# Mutating a nanobody against a GAF domain protein

The target was a GAF domain-containing protein from Actinomycetota: MLGLRRKRKDDVDAQVVLENLQRLEAVNATHLIGSEPRPEFDDLAEKASDALRAPMAFLSIVTADRTHLVGAAGLDGELEEVRQVACEESYCQHVVAFDDVLVVDNALADSLVADHPATADGVRAYLGVPIRKNGHTIGSFCVVDRKPRRWTDRNLATLEALAAQVTEAIG

The starting binder was a 114-residue nanobody: QVQLVESGGGLVQVGGSLRLSCVVSGSIYSSLIMGWYRQAPGKRREMVADISYRGYPQYAGSVKGRFTISRDNAKKTSYLQMNNVKPEDTGVYYCRLLRLNSYWGQGTQVTVSS

Here is the predicted structure of the unmutated complex.
């Protein structure tokens, strides 16, 4: 049984969390923004994609305004080249803002994301867990599907186990 | 439907300046990162600069200190100020909205002559 964990916040509260200086110092301490790609994060994203049978998976590191796809599986074309989007374009900002798991079985039926730009782009399911450094949530490790899903407790446990490996690799 | 229209391209002498503009029209994506890319003859398209809705810019190393990107969110417009241009800056400059499936403009030619 996958429980719903919801702490509703308005957009102003979310941006306050994203802009928090201590959080941003933790992001910078990873040395992942603007550095050479590390294949181990792509490998971990691929493991999550395979294990949860989802076509896409990401390690997202979230600054005040951008979501950096530091690890990725299932990207193609132009986004693989750029590996970043505005925070508003990704559900990962909500994982950071809430400091909690985000479970979206059907984006069209979820009031948090039904009108979201990523939903307009075809995202239908999302399961993301917080990635933390120095006591702050710096991003999300997530899987994404263009079809609705029924995320299970086993799915979450699997993703959390891989996220622990991500956290260890970050250092 | 979203459209991006570049303007301001043309011929500029080495060491000169040129300002490019990109106007976005159509539907609602006001918060997207706006970018400028360029393609020289025989080369791949490369990033030049981009800027978030909050005004945080990024630059390619080859243009840092010479080019400045800015945006006017009310006008849905980005600007690329090109100063101290070099022959290597010659190419077609494209406006881009960064997202899962990006939107691109049709491009504007910049030619740097000696």
């Amino acid at each position: 049984m996958l429980g719903l964990r919801r702490k509703r916040k308005d957009d102003v509260d979310a941006q306050v969390v994203l802009e928090n200086l201590q959080r941003l110092e933790a992001v910078n301490a990873t040395h992942l923004i603007g550095s050479e790609p590390r294949p181990e994060f792509d490998d971990l994203a691929e493991k999550a994609s395979d294990a949860l049978r989802a076509p896409m998976a990401f390690l997202s590191i979230v600054t005040a305004d951008r979501t950096h796809l530091v690890g990725a599986a299932g990207l193609d074309g132009e986004l693989e080249e750029v590996r970043q989007v505005a925070c508003e374009e990704s559900y990962c900002q909500h994982v950071v803002a809430f400091d909690d798991v985000l479970v979206v079985d059907n984006a069209l039926a979820d009031s948090l994301v039904a009108d979201h730009p990523a939903t307009a782009d075809g995202v239908r399911a999302y399961l993301g867990v917080p990635i933390r450094k120095n006591g702050h949530t710096i991003g999300s490790f997530c899987v994404v599907d263009r079809k609705p899903r029924r995320w299970t407790d086993r799915n979450l446990a699997t993703l959390e186990a891989l996220a622990a490996q991500v956290t260890e690799a970050i250092g | 439907q979203v459209q991006l229209v570049e303007s301001g391209g043309g011929l500029v002498q080495v060491g000169g300046s040129l300002r490019l503009s990109c106007v976005v029209s159509g539907s609602i994506y006001s918060s997207l990162i706006m970018g400028w890319y360029r393609q020289a003859p025989g080369k791949r398209r490369e990033m030049v600069a981009d800027i978030s809705y909050r005004g945080y810019p990024q630059y390619a190393g080859s243009v840092k200190g010479r080019f400045t990107i800015s945006r006017d969110n009310a006008k849905k417009t980005s600007y690329l100020q090109m100063n101290n241009v070099k022959p290597e800056d010659t190419g077609v400059y494209y406006c881009r909205l960064l997202r899962l499936n990006s939107y691109w403009g049709q491009g504007t030619q910049v030619t740097v002559s000696s």

All structures and binding outcomes here were predicted from modeled complexes, not measured. Numbering runs sequentially along each chain, without an antibody scheme.

At the starting site, the binder's CDR1 met target residues including Glu88, Glu89 and Pro117. CDR2 lay against Asp65 and Arg66, while CDR3 reached Glu78, Leu79, Val82 and Asp121.

## Step 1: Y29A/L98M

Binder Tyr29 rested on target Pro117, and Leu98 on target Val82. The pair was expected to weaken binding, so the start remained the working design. No reliable pose emerged, leaving the cause unclear.

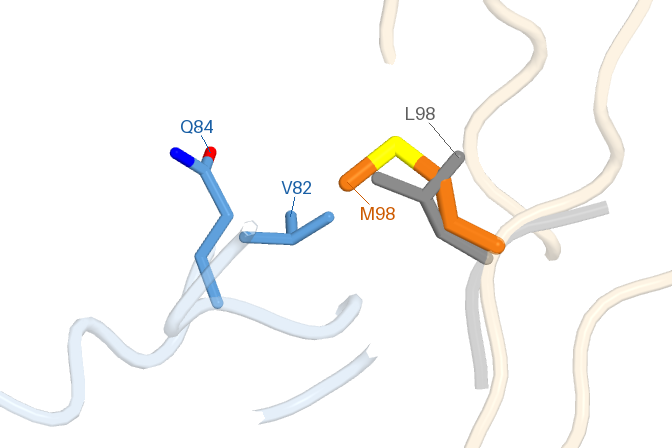
L98M near target Val82 and Gln84, with the old side chain gray, the new one orange and target residues blue. Here and below, any dashes link polar atoms that lie close in one sampled model; the text counts only contacts that most of the models share.

## Step 2: L100S/S102G

Binder Leu100 touched target Leu79 and Asp121, while Ser102 made a backbone hydrogen bond with target Glu78. Predicted affinity went down, and both mutations were dropped. The pose was uncertain, but serine may have removed useful nonpolar bulk.

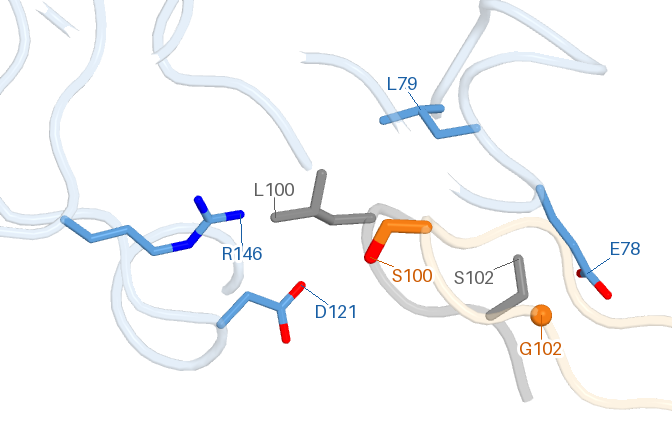
L100S/S102G near target Glu78, Leu79 and Asp121.

## Step 3: S30K/L98I

Binder Ser30 had no lasting contact, and Leu98 lay against target Val82. Engagement likely intensified, making this the working design. Lys30 found no steady partner, Ile98 kept Val82, and binder Leu100 lost target Leu79. These contacts did not explain the gain.

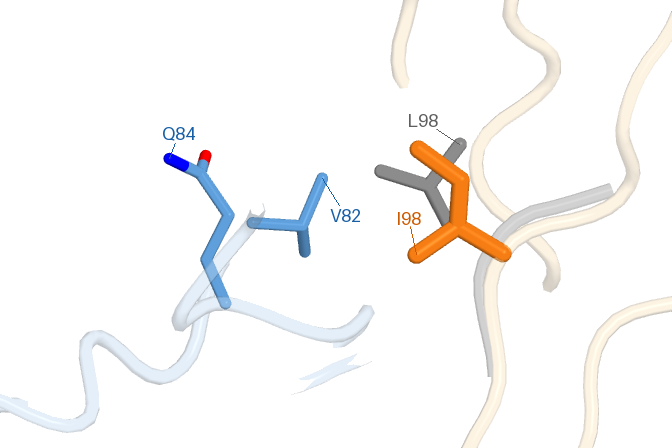
L98I beside target Val82 and Gln84.

## Step 4: L32S/Q58N/L100W

Binder Leu32 touched target Glu89, Gln58 met target Arg66 and hydrogen-bonded to Gln84, and Leu100 touched target Asp121. The trio was expected to improve binding and was carried forward.

Trp100 reached target Phe58, Leu69, Leu79, Val85, Ala118 and Asp121, and hydrogen-bonded to the Glu89 backbone. Ser32 also hydrogen-bonded to Glu89, whereas Asn58 only grazed its former partners. Filling a largely hydrophobic pocket with an indole plausibly helped, though no mutation was isolated.

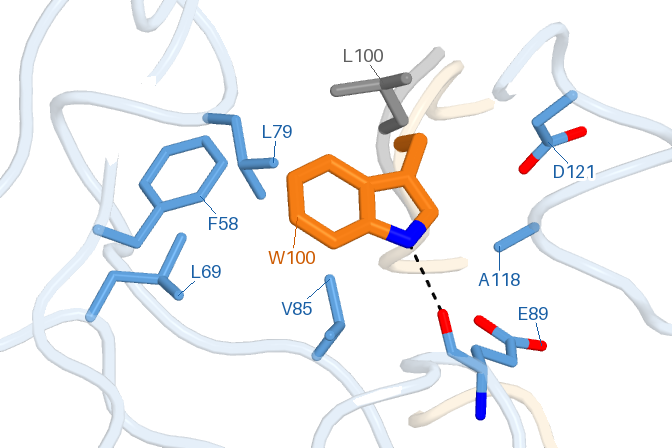
L100W among target Phe58, Leu69, Leu79, Val85 and Glu89.

## Step 5: Y29R/D50N/S52T

Binder Tyr29 touched target Pro117 and Ala120, Asp50 formed a salt bridge with target Arg66, and Ser52 hydrogen-bonded to target Asp65. Predicted affinity fell sharply, and the variant was discarded. It had no dependable pose, but neutralizing Arg66's partner was a plausible cost.

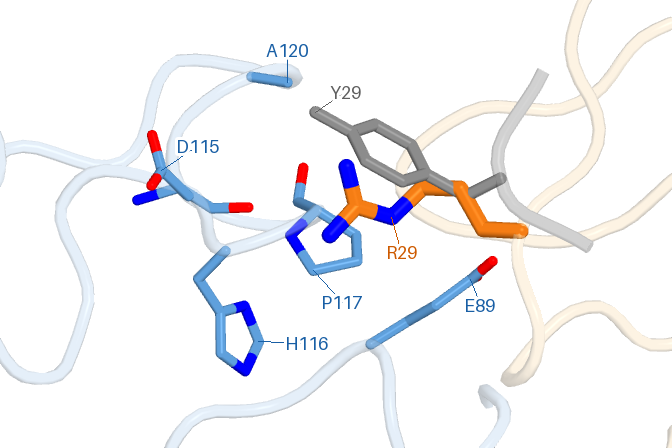
Y29R, laid onto the earlier design's pose, near target Glu89, Pro117 and Ala120.

## Step 6: P57L/R99L

Binder Pro57 brushed target Arg66, and Arg99 formed a salt bridge with target Asp121. Engagement likely faded greatly, so neither mutation was kept.

Leu57 had no steady contact, and Leu99 lay against target Glu89. Binder Ser32 lost its bonds to Glu89, and Trp100 lost Asp121. Leucine cannot pair with a carboxylate, so this acidic patch probably preferred arginine.

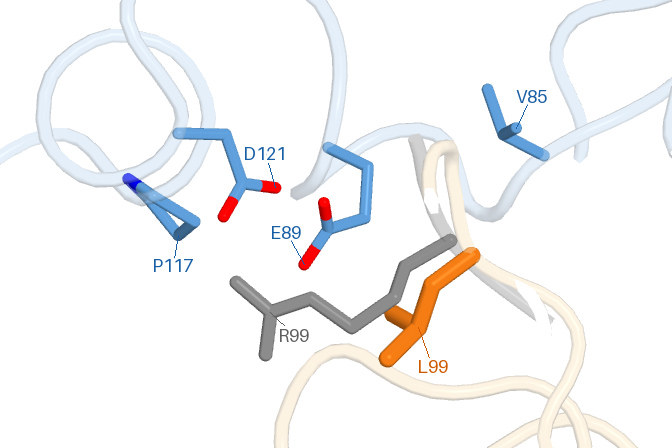
R99L near target Glu89, Pro117 and Asp121.

## Step 7: R99E/N101G

Binder Arg99 paired with target Asp121, while Asn101 skimmed target Asp121 and Arg146. These mutations were expected to weaken binding greatly and were dropped. The complex could not be modeled reliably, but Glu99 may have repelled Asp121.

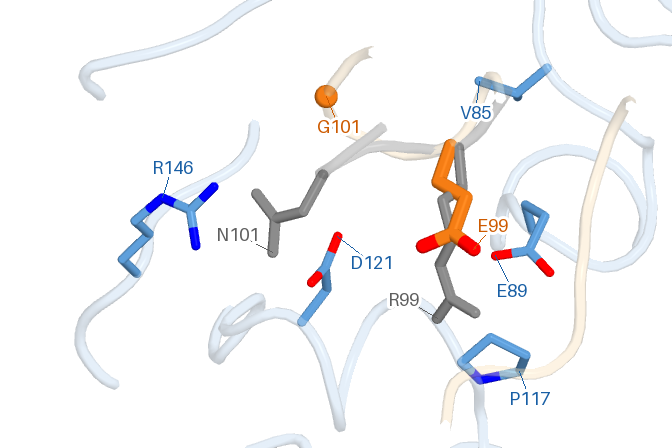
R99E/N101G near target Glu89, Asp121 and Arg146.

## Step 8: D50P/R54D

Binder Asp50 paired with target Arg66, and Arg54 hydrogen-bonded to target Gln15. Predicted affinity dropped steeply, and the working design stayed. No pose was trustworthy. Proline removed the charge needed for the salt bridge, and Asp54 may have been unwelcome near the target's acidic residues.

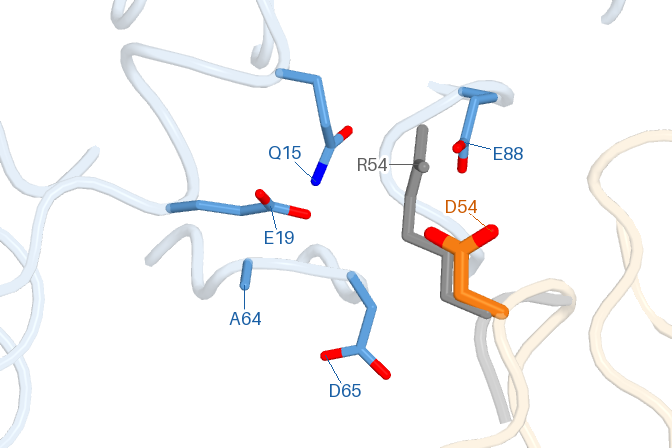
R54D, laid onto the earlier design's pose, near target Gln15, Asp65 and Glu88.

## Step 9: Y29R/N58Q

Binder Tyr29 touched target Pro117 and Ala120, while Asn58 grazed target Arg66 and Gln84. Engagement likely remained about steady, and the pair was not adopted.

Arg29 kept Pro117 and formed salt bridges with target Glu89 and Asp121. Gln58 regained its original contacts, while binder Ser32 lost its backbone bond to Glu89. The new salt bridges brought no net predicted gain, perhaps because pairing charges costs their hydration. This tolerance also pointed toward D50N or S52T as the trouble in step 5.

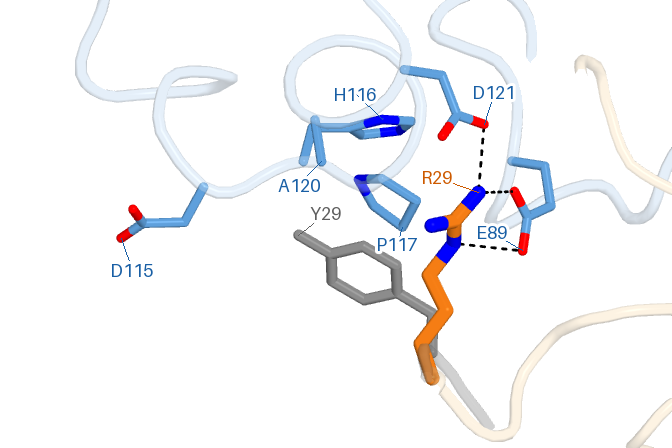
Y29R near target Glu89, Pro117 and Asp121.

## Step 10: S52L/W100F

Binder Ser52 hydrogen-bonded to target Asp65, and Trp100 occupied the pocket. The pair was expected to weaken binding severely and was set aside. The pose was unresolved, but both mutations removed hydrogen-bond donors, and phenylalanine fills less space.

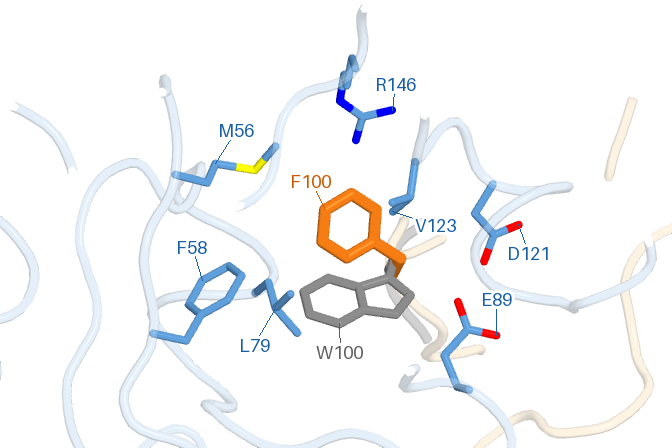
W100F near target Phe58, Leu79 and Glu89.

## Step 11: S31L/Y56T

Binder Ser31 touched target Glu88 and hydrogen-bonded to Glu89. Tyr56 lay against target Asp65, its backbone bonding to Arg66. Predicted affinity went down, and neither mutation was retained.

Leu31 kept only Glu88, while Thr56 kept the backbone bond and hydrogen-bonded to Asp65. Placing a greasy side chain beside acids, or losing the aromatic ring, may have hurt.

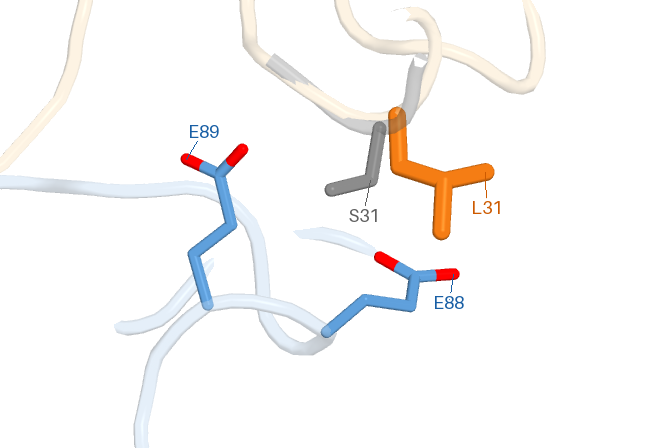
S31L beside target Glu88 and Glu89.

## Step 12: R99Q/W100F/N101G

Binder Arg99 paired with target Asp121, Trp100 filled the pocket, and Asn101 skimmed target Asp121 and Arg146. Engagement likely faded greatly, leaving the working design unchanged. No convincing pose was found; losing both charge and indole may have unseated CDR3.

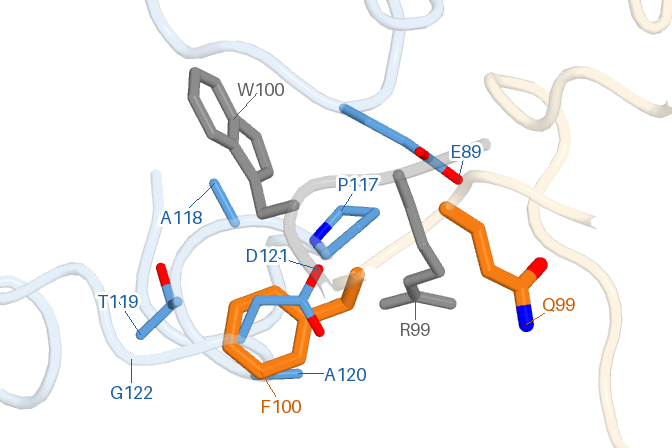
R99Q/W100F, laid onto the earlier design's pose, near target Glu89, Pro117 and Asp121.

## Step 13: S31L/W100L/N101I

Binder Ser31 met target Glu88 and Glu89, Trp100 sat in the pocket, and Asn101 made only glancing contacts. The trio was expected to weaken binding greatly and was dropped.

Leu31 touched target Glu88 and Pro117, Ile101 had no steady partner, and Leu100 retained only target Asp121. Leucine seemed too small to reach the pocket's hydrophobic lining.

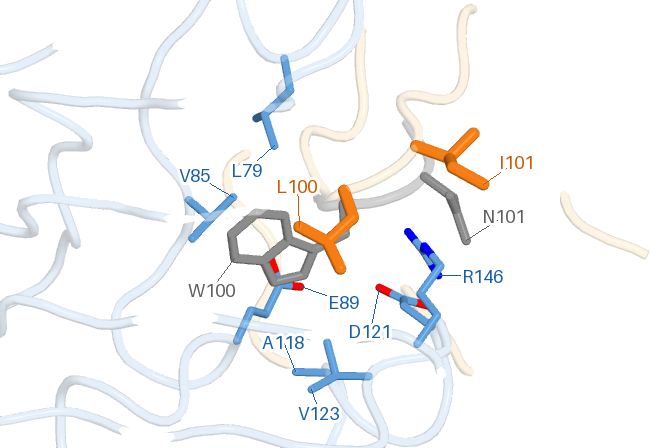
W100L/N101I near target Leu79, Val85 and Asp121.

## Step 14: Y29R/W100L/N101S

Binder Tyr29 touched target Pro117 and Ala120, Trp100 held the pocket, and Asn101 sat at the interface's edge. Predicted affinity declined, and the variant was not kept.

Arg29 again paired with target Glu89 and Asp121, Ser101 had no lasting contact, and Leu100 touched only Asp121. The salt bridges apparently could not make up for the vacated pocket.

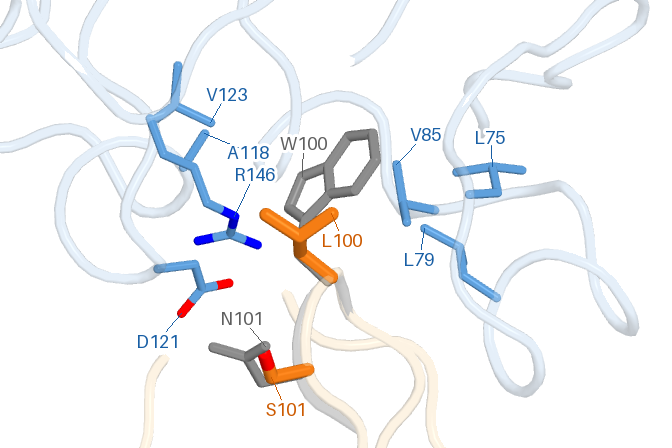
W100L/N101S near target Leu79, Val85 and Asp121.

## Step 15: Y29V/R99H/W100H

Binder Tyr29 rested on target Pro117 and Ala120, Arg99 paired with target Asp121, and Trp100 filled the pocket. Engagement likely faded sharply, and all three mutations were discarded. The pose was unreliable, but histidine, mostly neutral and fairly small, probably replaced neither arginine's charge nor tryptophan's bulk.

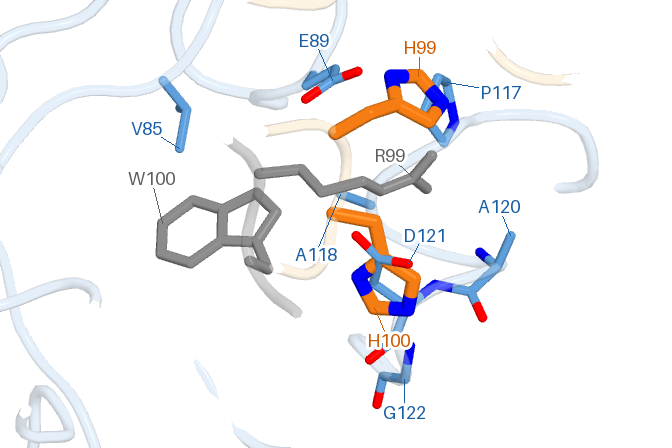
R99H/W100H, laid onto the earlier design's pose, near target Val85, Glu89 and Asp121.

## Step 16: S32L/I98L

Binder Ser32 hydrogen-bonded to target Glu89, and Ile98 touched target Val82. Restoring both leucines was expected to weaken binding greatly, so the working design stayed.

The leucines touched the same partners, but binder positions 31 and 32 lost their hydrogen bonds to Glu89, and Trp100 lost target Leu69. Bulk at 32 may have disturbed the neighboring contacts, though I98L could also have contributed.

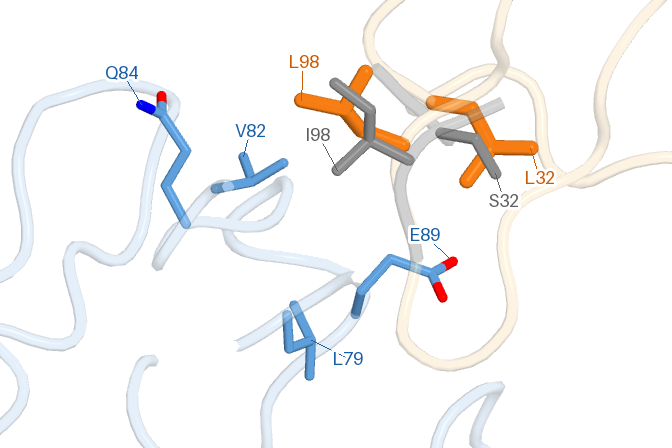
S32L/I98L near target Val82 and Glu89.

## Step 17: S31G/N58Q

Binder Ser31 touched target Glu88 and hydrogen-bonded to Glu89, while Asn58 grazed target Arg66 and Gln84. Predicted affinity rose greatly, and this became the working design.

Gly31 made only faint contacts, Gln58 lay against Arg66, and Ser32 lost its bonds to Glu89. Binder Tyr53 gained target Glu88, Arg99 now bridged Glu89 as well as Asp121, and Ile33 traded Arg66 for Gln84. Glycine may have let the loops settle differently. N58Q brought no net gain in step 9, hinting at S31G, but neither was tried alone.

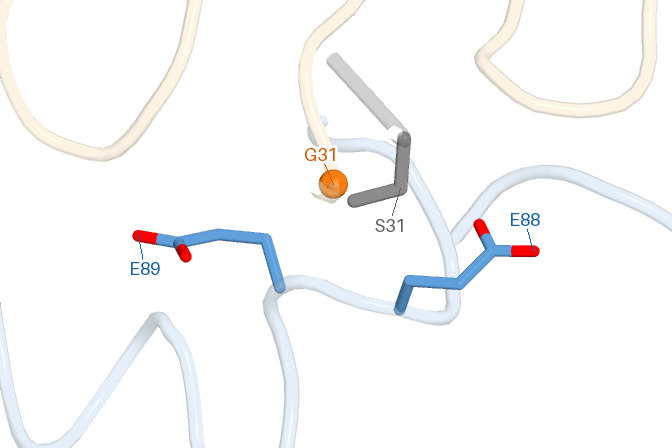
S31G beside target Glu88 and Glu89.

## The final design

The best design came from step 17 and carried S30K/S31G/L32S/L98I/L100W. It had a confidently modeled interface and was predicted to bind far better than the start.

Its sequence: QVQLVESGGGLVQVGGSLRLSCVVSGSIYKGSIMGWYRQAPGKRREMVADISYRGYPQYAGSVKGRFTISRDNAKKTSYLQMNNVKPEDTGVYYCRLIRWNSYWGQGTQVTVSS

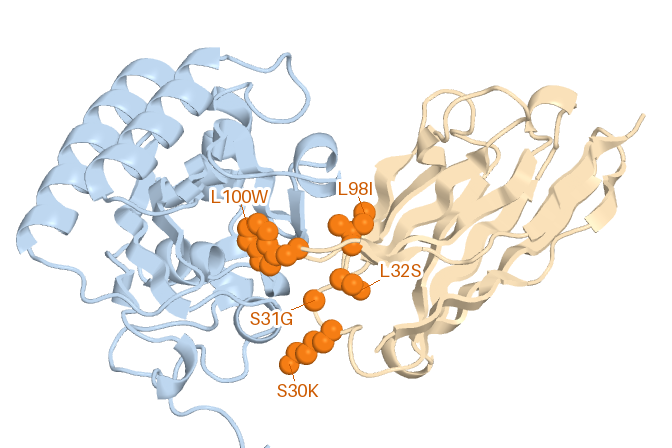
The final complex, with the target pale blue, the binder pale orange and side chains that differ from the start as orange spheres.

## What this target wants

The predictions favored tryptophan at binder position 100, finally against target Phe58, Leu75 and Leu79 and hydrogen-bonded to Glu89. They also favored complementary charges: binder Arg99 with target Glu89 and Asp121, Asp50 with target Arg66, and Arg54 with target Glu88. Binder Ser52 supplied a hydroxyl for target Asp65. Binder Ile33 covered target Val85 and Ala86, while Arg96, Ser102 and Trp104 surrounded target Glu78.

Small residues at binder positions 31 and 32 were favored, with isoleucine at 98 and glutamine at 58. The predictions argued against leucine at 31 or 32, smaller residues at 100, replacing Ser52, and removing or reversing the charges at 50, 54 and 99. Because mutations always came in groups, each single-position preference remains an inference.